Researcher: What surface does this minibinder cover on its target, an HD domain from Syntrophomonas?

Target: MGSVLYYLRLIRDYDYDTYLHCNRVAEFAYYIGQEIALSSKELDQLLNVARLHDLGKVKIDKKILHKPGKLDKEEWNEICKHSLYGVEMLSNEEELRQVIEAVYSHHEHFNGQGYPRGLRGESINIYARVISIADAFDAMTTNRIYRNSSLTPRQAVQEIMKCSGTQFDPNITKVLTRIDPGVLSFIKQLK

Starting binder: MTFEEFIEKYGDRLGPADRSLLKDLRDEYGVDSSEDWDELAERIEDSDEPASSVANDFIFDRV

The predicted pose of the binder on its target:
Amino acid sequence: MGSVLYYLRLIRDYDYDTYLHCNRVAEFAYYIGQEIALSSKELDQLLNVARLHDLGKVKIDKKILHKPGKLDKEEWNEICKHSLYGVEMLSNEEELRQVIEAVYSHHEHFNGQGYPRGLRGESINIYARVISIADAFDAMTTNRIYRNSSLTPRQAVQEIMKCSGTQFDPNITKVLTRIDPGVLSFIKQLK
Amino acid sequence: MTFEEFIEKYGDRLGPADRSLLKDLRDEYGVDSSEDWDELAERIEDSDEPASSVANDFIFDRV
């Protein structure tokens, strides 16, 4: 039986930046989950989803993961498979069934224009809908190899709000204005 | 100190995700002696690094 810590060790050993990303996503997702009134048990599941959502990146060549500049189509397609790779790695973990579904779906868009299945609206697992927001926030607020600057937490929330109802669930994005700015700054500083 | 005492004293310097991982370390790997939590507390006090970074190193030293 694999534990969440076992899989986190695999991520951390393969790519420390991915591990740190997953931890920041877990921190932010937790506060979002609180604002949408998830139970204690649901918050525990949300943390596990966030921690493991990028597990499949351990199957992606580091040259692709860390490539400066734009990816070509084949490289982009390979990156997009990390959800499938994560599902495959977790496939025998019966107790992680909700985690597996959310990992598979965390790039679905609320309007149905995401991947891999094109699910829309509330057909998307609730944990996946929360993670998609936290993942986007981290991507906007964290300096990356291919980015010269990052957005402030406030700017990132503003960009997320522009995609409310398209990329993101509007019933979840609306709670972002209630999260203490100090919390957002704390999360950005986790390195 | 106990795990609960550690969290009371240092928990505000950690986020909920890190506190959850420490709980997993305790429950899944059996790390729960007073010496364990005293060691982590000492590492946090002695380090210039953020408490989150120190706690994560402590966890993965043991995983």

Modeller: A largely helical surface, where the target's leucines L5 and L8 and tyrosines Y19, Y30 and Y31 lie among charged R9, R12, E27 and R51. The binder meets it mainly through helices 2 and 4. Every structure here, and every gain, loss or tie, is computed rather than measured. Each variant is built on the best design so far, the incumbent, and compared with it.

Researcher: What does the replacement P16L do?

Modeller: It is predicted to weaken binding. In helix 2, proline rests against the target's E27, Y30 and Y31. Leucine keeps the tyrosines but trades the E27 packing for a backbone hydrogen bond, while binder A17 and D18 lose contacts with E27. Proline's rigid ring may help seat this stretch.

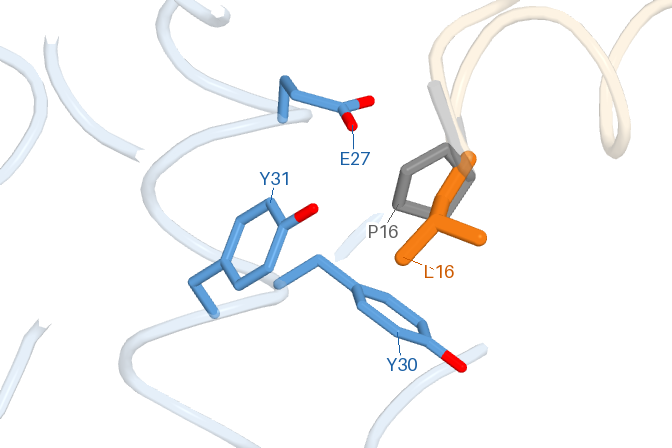
P16L beside target E27, Y30 and Y31, with the old side chain gray, the new one orange and target residues blue. Here and below, any dashes link polar atoms that lie close in one sampled model; the text follows the consensus of the predictions, so the two can differ.

Researcher: And L21Y, Y29E, F60Y and V63R together?

Modeller: Computed binding drops sharply, with no reliable placement of the binder. The original residues cover the target's L5 and L8 between them, so adding polarity over that greasy patch may be costly, though no replacement is isolated.

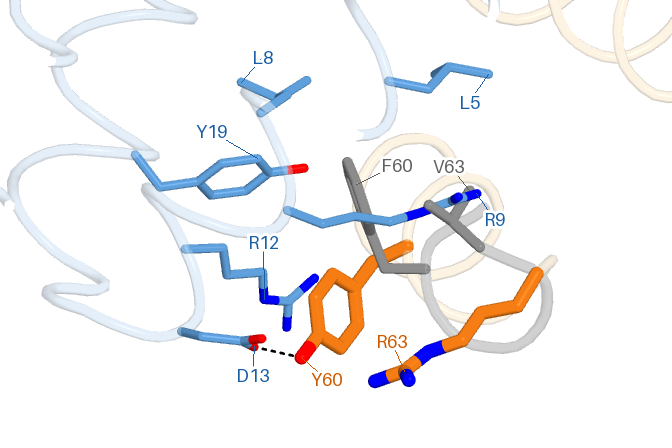
F60Y and V63R near target L5, L8, R9, R12 and Y19.

Researcher: What about A17V, S20F, S52T and A55V?

Modeller: They are predicted to weaken binding greatly, and the pose is uncertain. Binder A17 and S20 originally hydrogen-bond to target R51, whereas S52 and A55 in helix 4 hardly engage the target. Crowding at helix 2 is one possible cause.

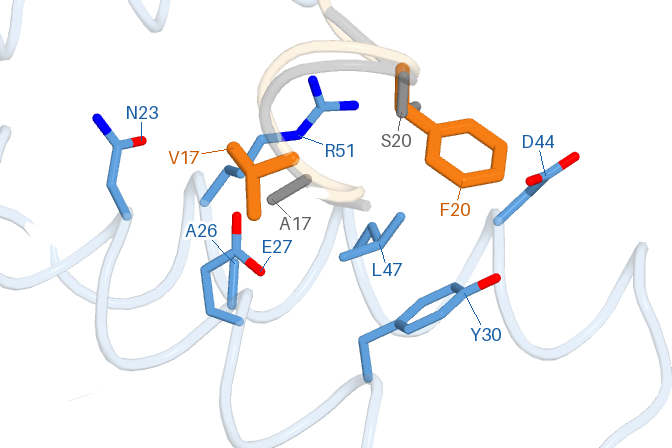
A17V and S20F near target A26, E27, L47 and R51.

Researcher: L21V with F60W?

Modeller: Computed binding goes far down. Valine loses target L8, and tryptophan in helix 4 loses target L5 while gaining a hydrogen bond to Y19. Binder D57 also loses its salt bridge to target R12, so the larger ring may disturb its neighbours.

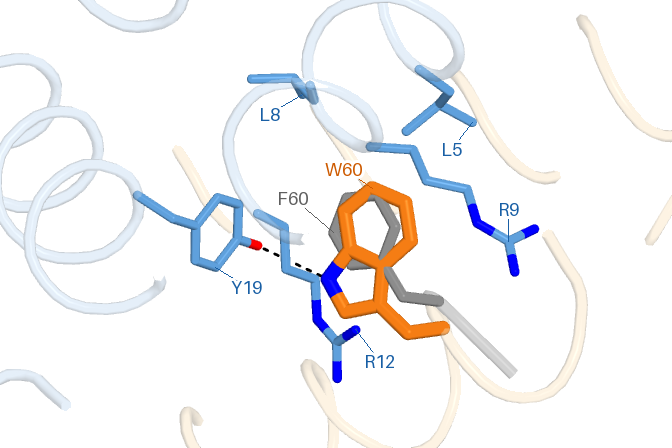
F60W among target L5, L8, R9, R12 and Y19.

Researcher: G15H with E28L?

Modeller: The pair is predicted to weaken binding substantially. Histidine, in the loop before helix 2, reaches target E27, F186 and L190, which glycine only brushes. But leucine cannot keep glutamate's hydrogen bond to target S3, and binder A17 loses its packing against target A26 and E27.

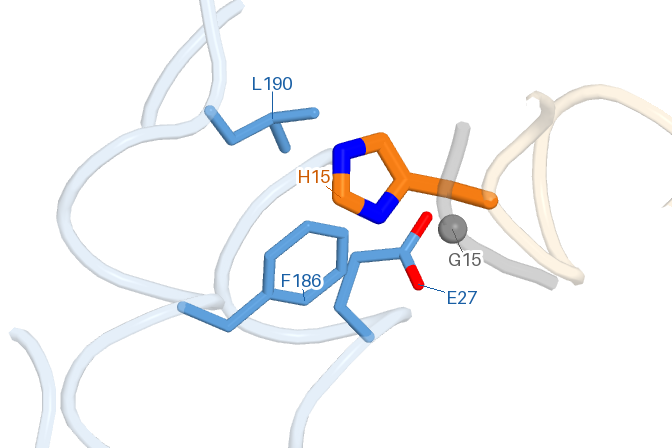
G15H beside target E27, F186 and L190.

Researcher: How does A17L fare alone?

Modeller: Computed binding goes down. Alanine tucks against target A26 and E27, with backbone hydrogen bonds to E27 and R51. Leucine touches N23, A26 and R51 but loses those bonds, suggesting that its bulk displaces the backbone.

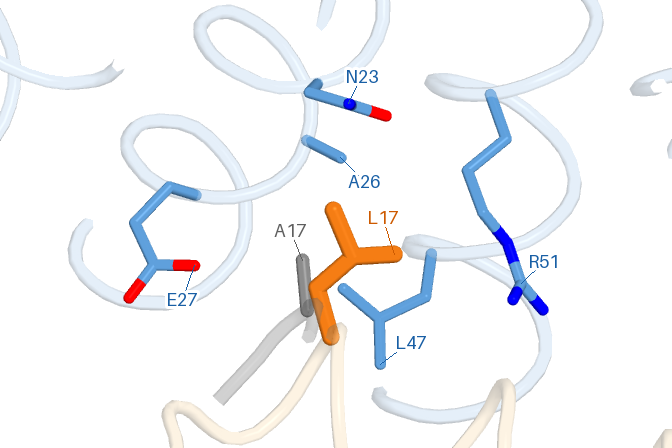
A17L among target N23, A26, E27, L47 and R51.

Researcher: G15K with N56L?

Modeller: Predicted binding falls a long way. Lysine, like glycine, only grazes target E27. Leucine in helix 4 gives up asparagine's hydrogen bond and packing with target Y19, and binder P16 and A17 lose packing too. Either replacement could be responsible.

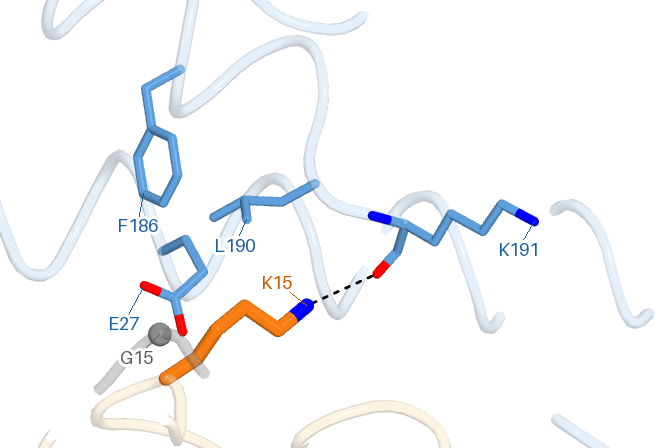
G15K near target E27, F186, L190 and K191.

Researcher: A17D with E28K?

Modeller: This variant is predicted to weaken binding severely. Aspartate gains a salt bridge to target R51 but puts negative charge beside target E27, while lysine loses the hydrogen bond to target S3. Repulsion and that loss may outweigh the new bridge.

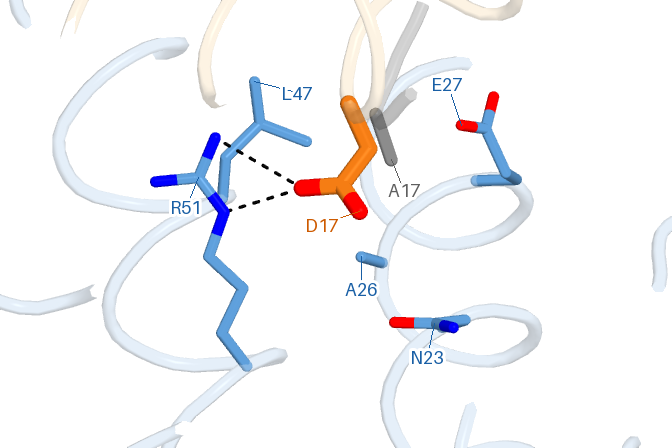
A17D among target N23, A26, E27, L47 and R51.

Researcher: And N56V by itself?

Modeller: Computed binding declines. Valine still leans on target Y19 but cannot hydrogen-bond to it, and binder V63 loses its packing against target R9. This position seems to prefer a polar tip.

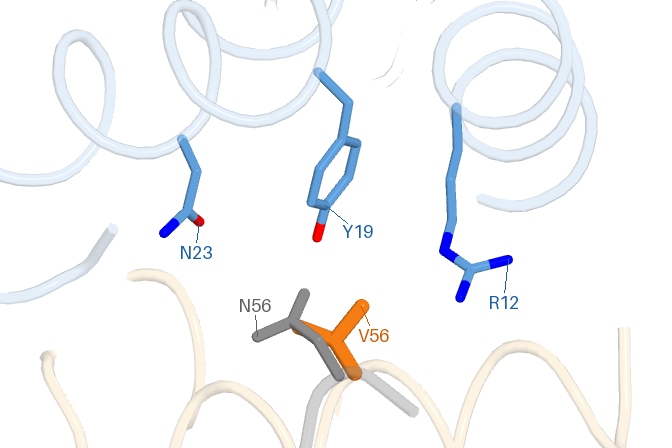
N56V near target R12, Y19 and N23.

Researcher: What comes of R13Y, S20D, L21A and N56D?

Modeller: Predicted binding is about the same. D56 keeps the hydrogen bond to target Y19 and adds salt bridges to R12 and K191. D20 pairs with target R51 but approaches negatively charged D44. Alanine gives up leucine's packing, and Y13 in helix 1 stays peripheral. Gains and losses may cancel, and the incumbent stays.

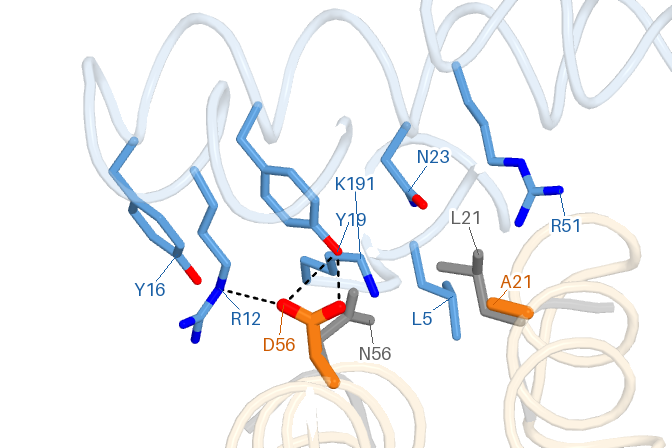
N56D and L21A with target L5, R12, Y19, R51 and K191.

Researcher: What does L21A do alone?

Modeller: It leaves computed binding essentially level and is not kept. This helix 2 position loses its packing against target L8 and R51, but binder L25 and I59 now meet target L5, perhaps compensating.

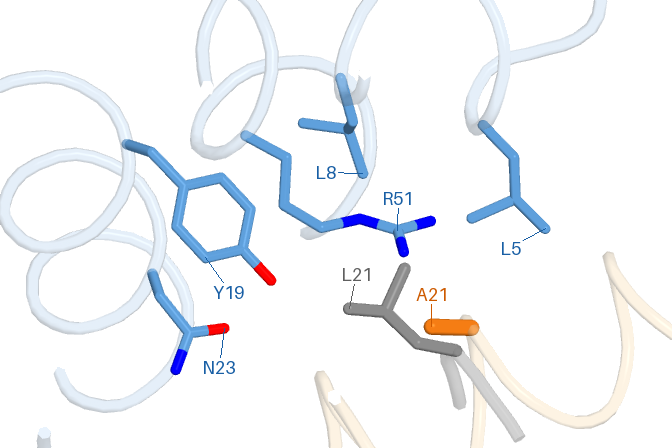
L21A near target L5, L8, Y19, N23 and R51.

Researcher: D24G, E28A, Y29A and D57H?

Modeller: Computed binding falls steeply, and no dependable pose emerges. The replacements remove side chains that form salt bridges to target R51 and R12, hydrogen-bond to S3 and cover L5. Glycine may also loosen helix 2.

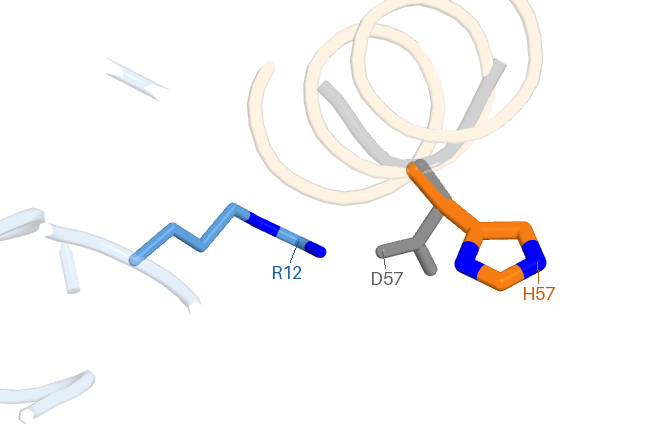
D57H near target R12, with the variant laid onto the incumbent's pose.

Researcher: R13H, A17L, E28F and Y29E?

Modeller: Together they are predicted to weaken binding greatly. L17 again lacks alanine's backbone hydrogen bonds, and F28 exchanges the bond to target S3 for contact with M1 and G2. E29 sets a charge against hydrophobic target L5, probably a poor match, while H13 makes no lasting contact.

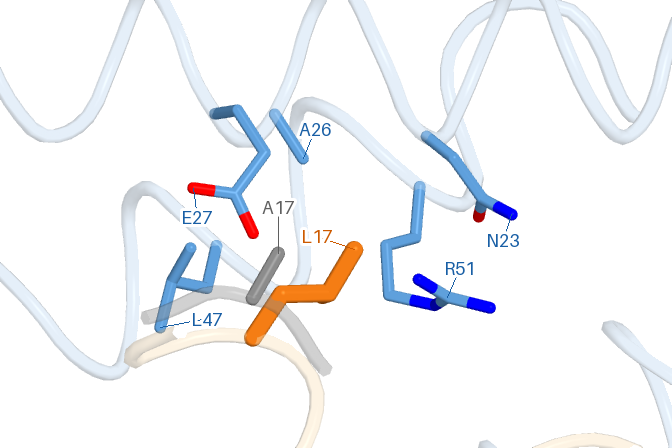
A17L in this combination, with target N23, A26, E27, L47 and R51.

Researcher: E28D with D46N?

Modeller: Computed binding goes up, making this the incumbent. The shorter acid leaves target S3 to lie against M1 and G2, hydrogen-bonding to the G2 backbone. Position 46 in helix 3 has no consistent target contact before or after. The new fit at the target's N-terminus may explain the gain, but neither replacement is isolated.

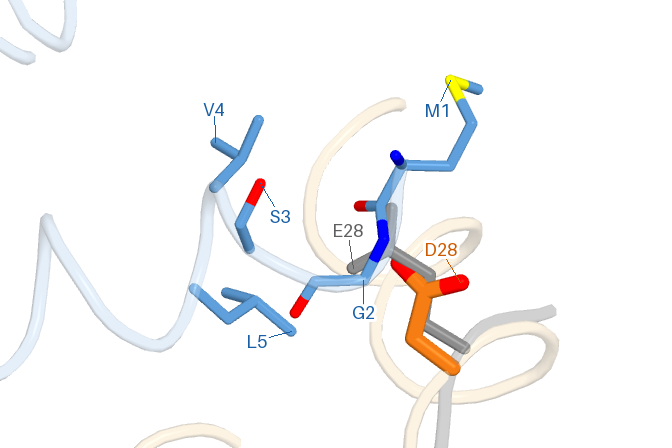
E28D beside target M1, G2, S3, V4 and L5.

Researcher: What about D24M?

Modeller: It is predicted to strengthen binding and is carried forward. Aspartate in helix 2 touches target L5 and forms a salt bridge with R51. Methionine gives up the bridge and lies across V4 and L5, although binder L21 loses target L8. Covering these nonpolar side chains appears to be worth more than the charge pair.

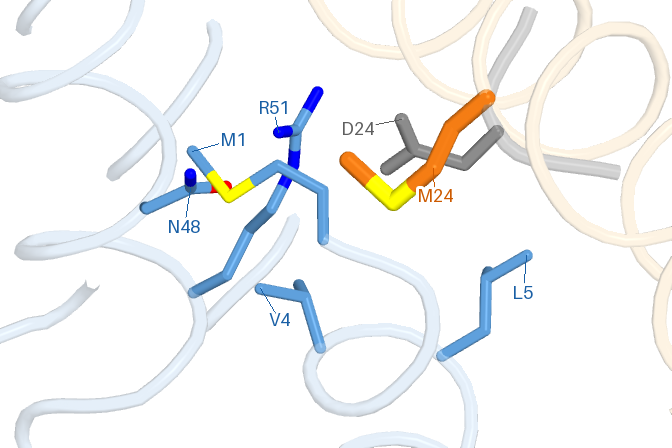
D24M near target M1, V4, L5, N48 and R51.

Researcher: L14M with A17F?

Modeller: Predicted binding drops heavily. Methionine loses the loop's faint contact with target F186. Phenylalanine reaches target N23 but loses E27, and binder D18 loses its hydrogen bonds to both. This again suggests little room at position 17.

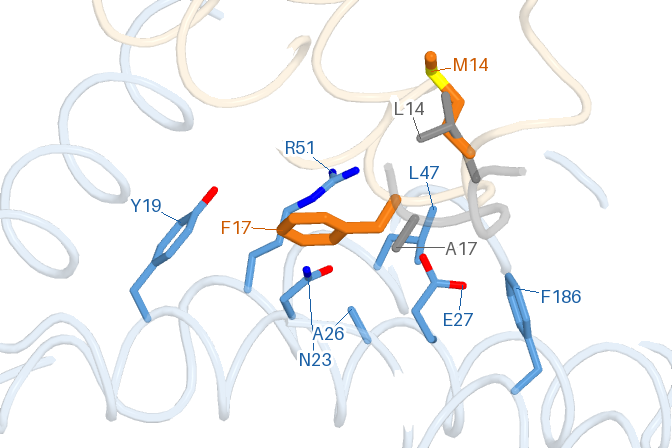
A17F and L14M with target N23, A26, E27, R51 and F186.

Researcher: D12E, D28E, Y29F and N56E?

Modeller: Computed binding rises, and this variant becomes the incumbent. E56 still rests against target Y19, exchanging the hydrogen bond there for one to Y16 and a salt bridge to R12. F29 loses tyrosine's bond to the target's G2 backbone but covers L5 and Y6. Position 28 reverts to glutamate and regains target S3, while position 12 in helix 1 stays out of contact. E56 and F29 are plausible contributors, though their effects cannot be separated.

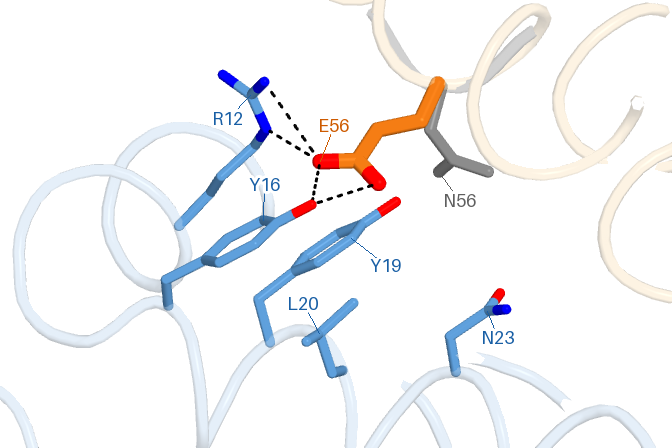
N56E among target R12, Y16, Y19, L20 and N23.

Researcher: And D18Y?

Modeller: Computed binding hardly moves, so the incumbent stands. Tyrosine in helix 2 removes a negative charge near target E27, hydrogen-bonds to Y19 and rests against N23. These contacts do not explain the lack of gain.

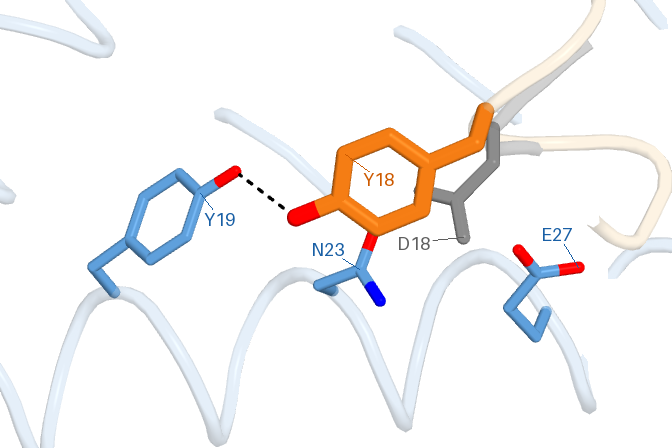
D18Y beside target Y19, N23 and E27.

Researcher: Which design comes out best overall?

Modeller: The one carrying D12E, D24M, Y29F, D46N and N56E, which is predicted to bind far more strongly than the start, with a confidently modelled interface.

Its sequence: MTFEEFIEKYGERLGPADRSLLKMLRDEFGVDSSEDWDELAERIENSDEPASSVAEDFIFDRV

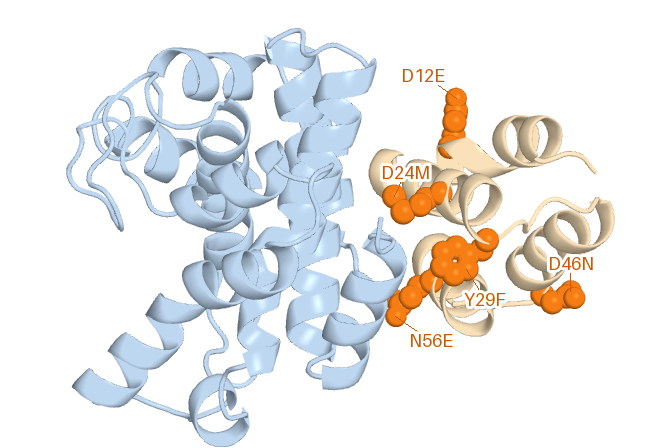
The final complex, with the target pale blue, the binder pale orange and side chains that differ from the start as orange spheres.

Researcher: What does this target want from a binder?

Modeller: The predictions favor a compact start to helix 2, with P16 against target Y30 and Y31, and a small A17 whose backbone can bond to target E27 and R51. Further along, they favor nonpolar M24 and F29 over target V4, L5 and Y6, with an acidic hydrogen-bond partner at 28. Binder positions 18 and 21 have some latitude, accepting tyrosine and alanine respectively.

On helix 4, they favor a polar residue at 56, with glutamate reaching target R12 and Y16 in the best design. That design also retains D57 against target R12, and F60 and the terminal V63 over the patch around target L5, L8 and R9, though these positions are only varied in combinations. The predictions argue against bulk at 17, leucine at 16 and purely hydrophobic side chains at 56, and, less certainly, against charge over target L5.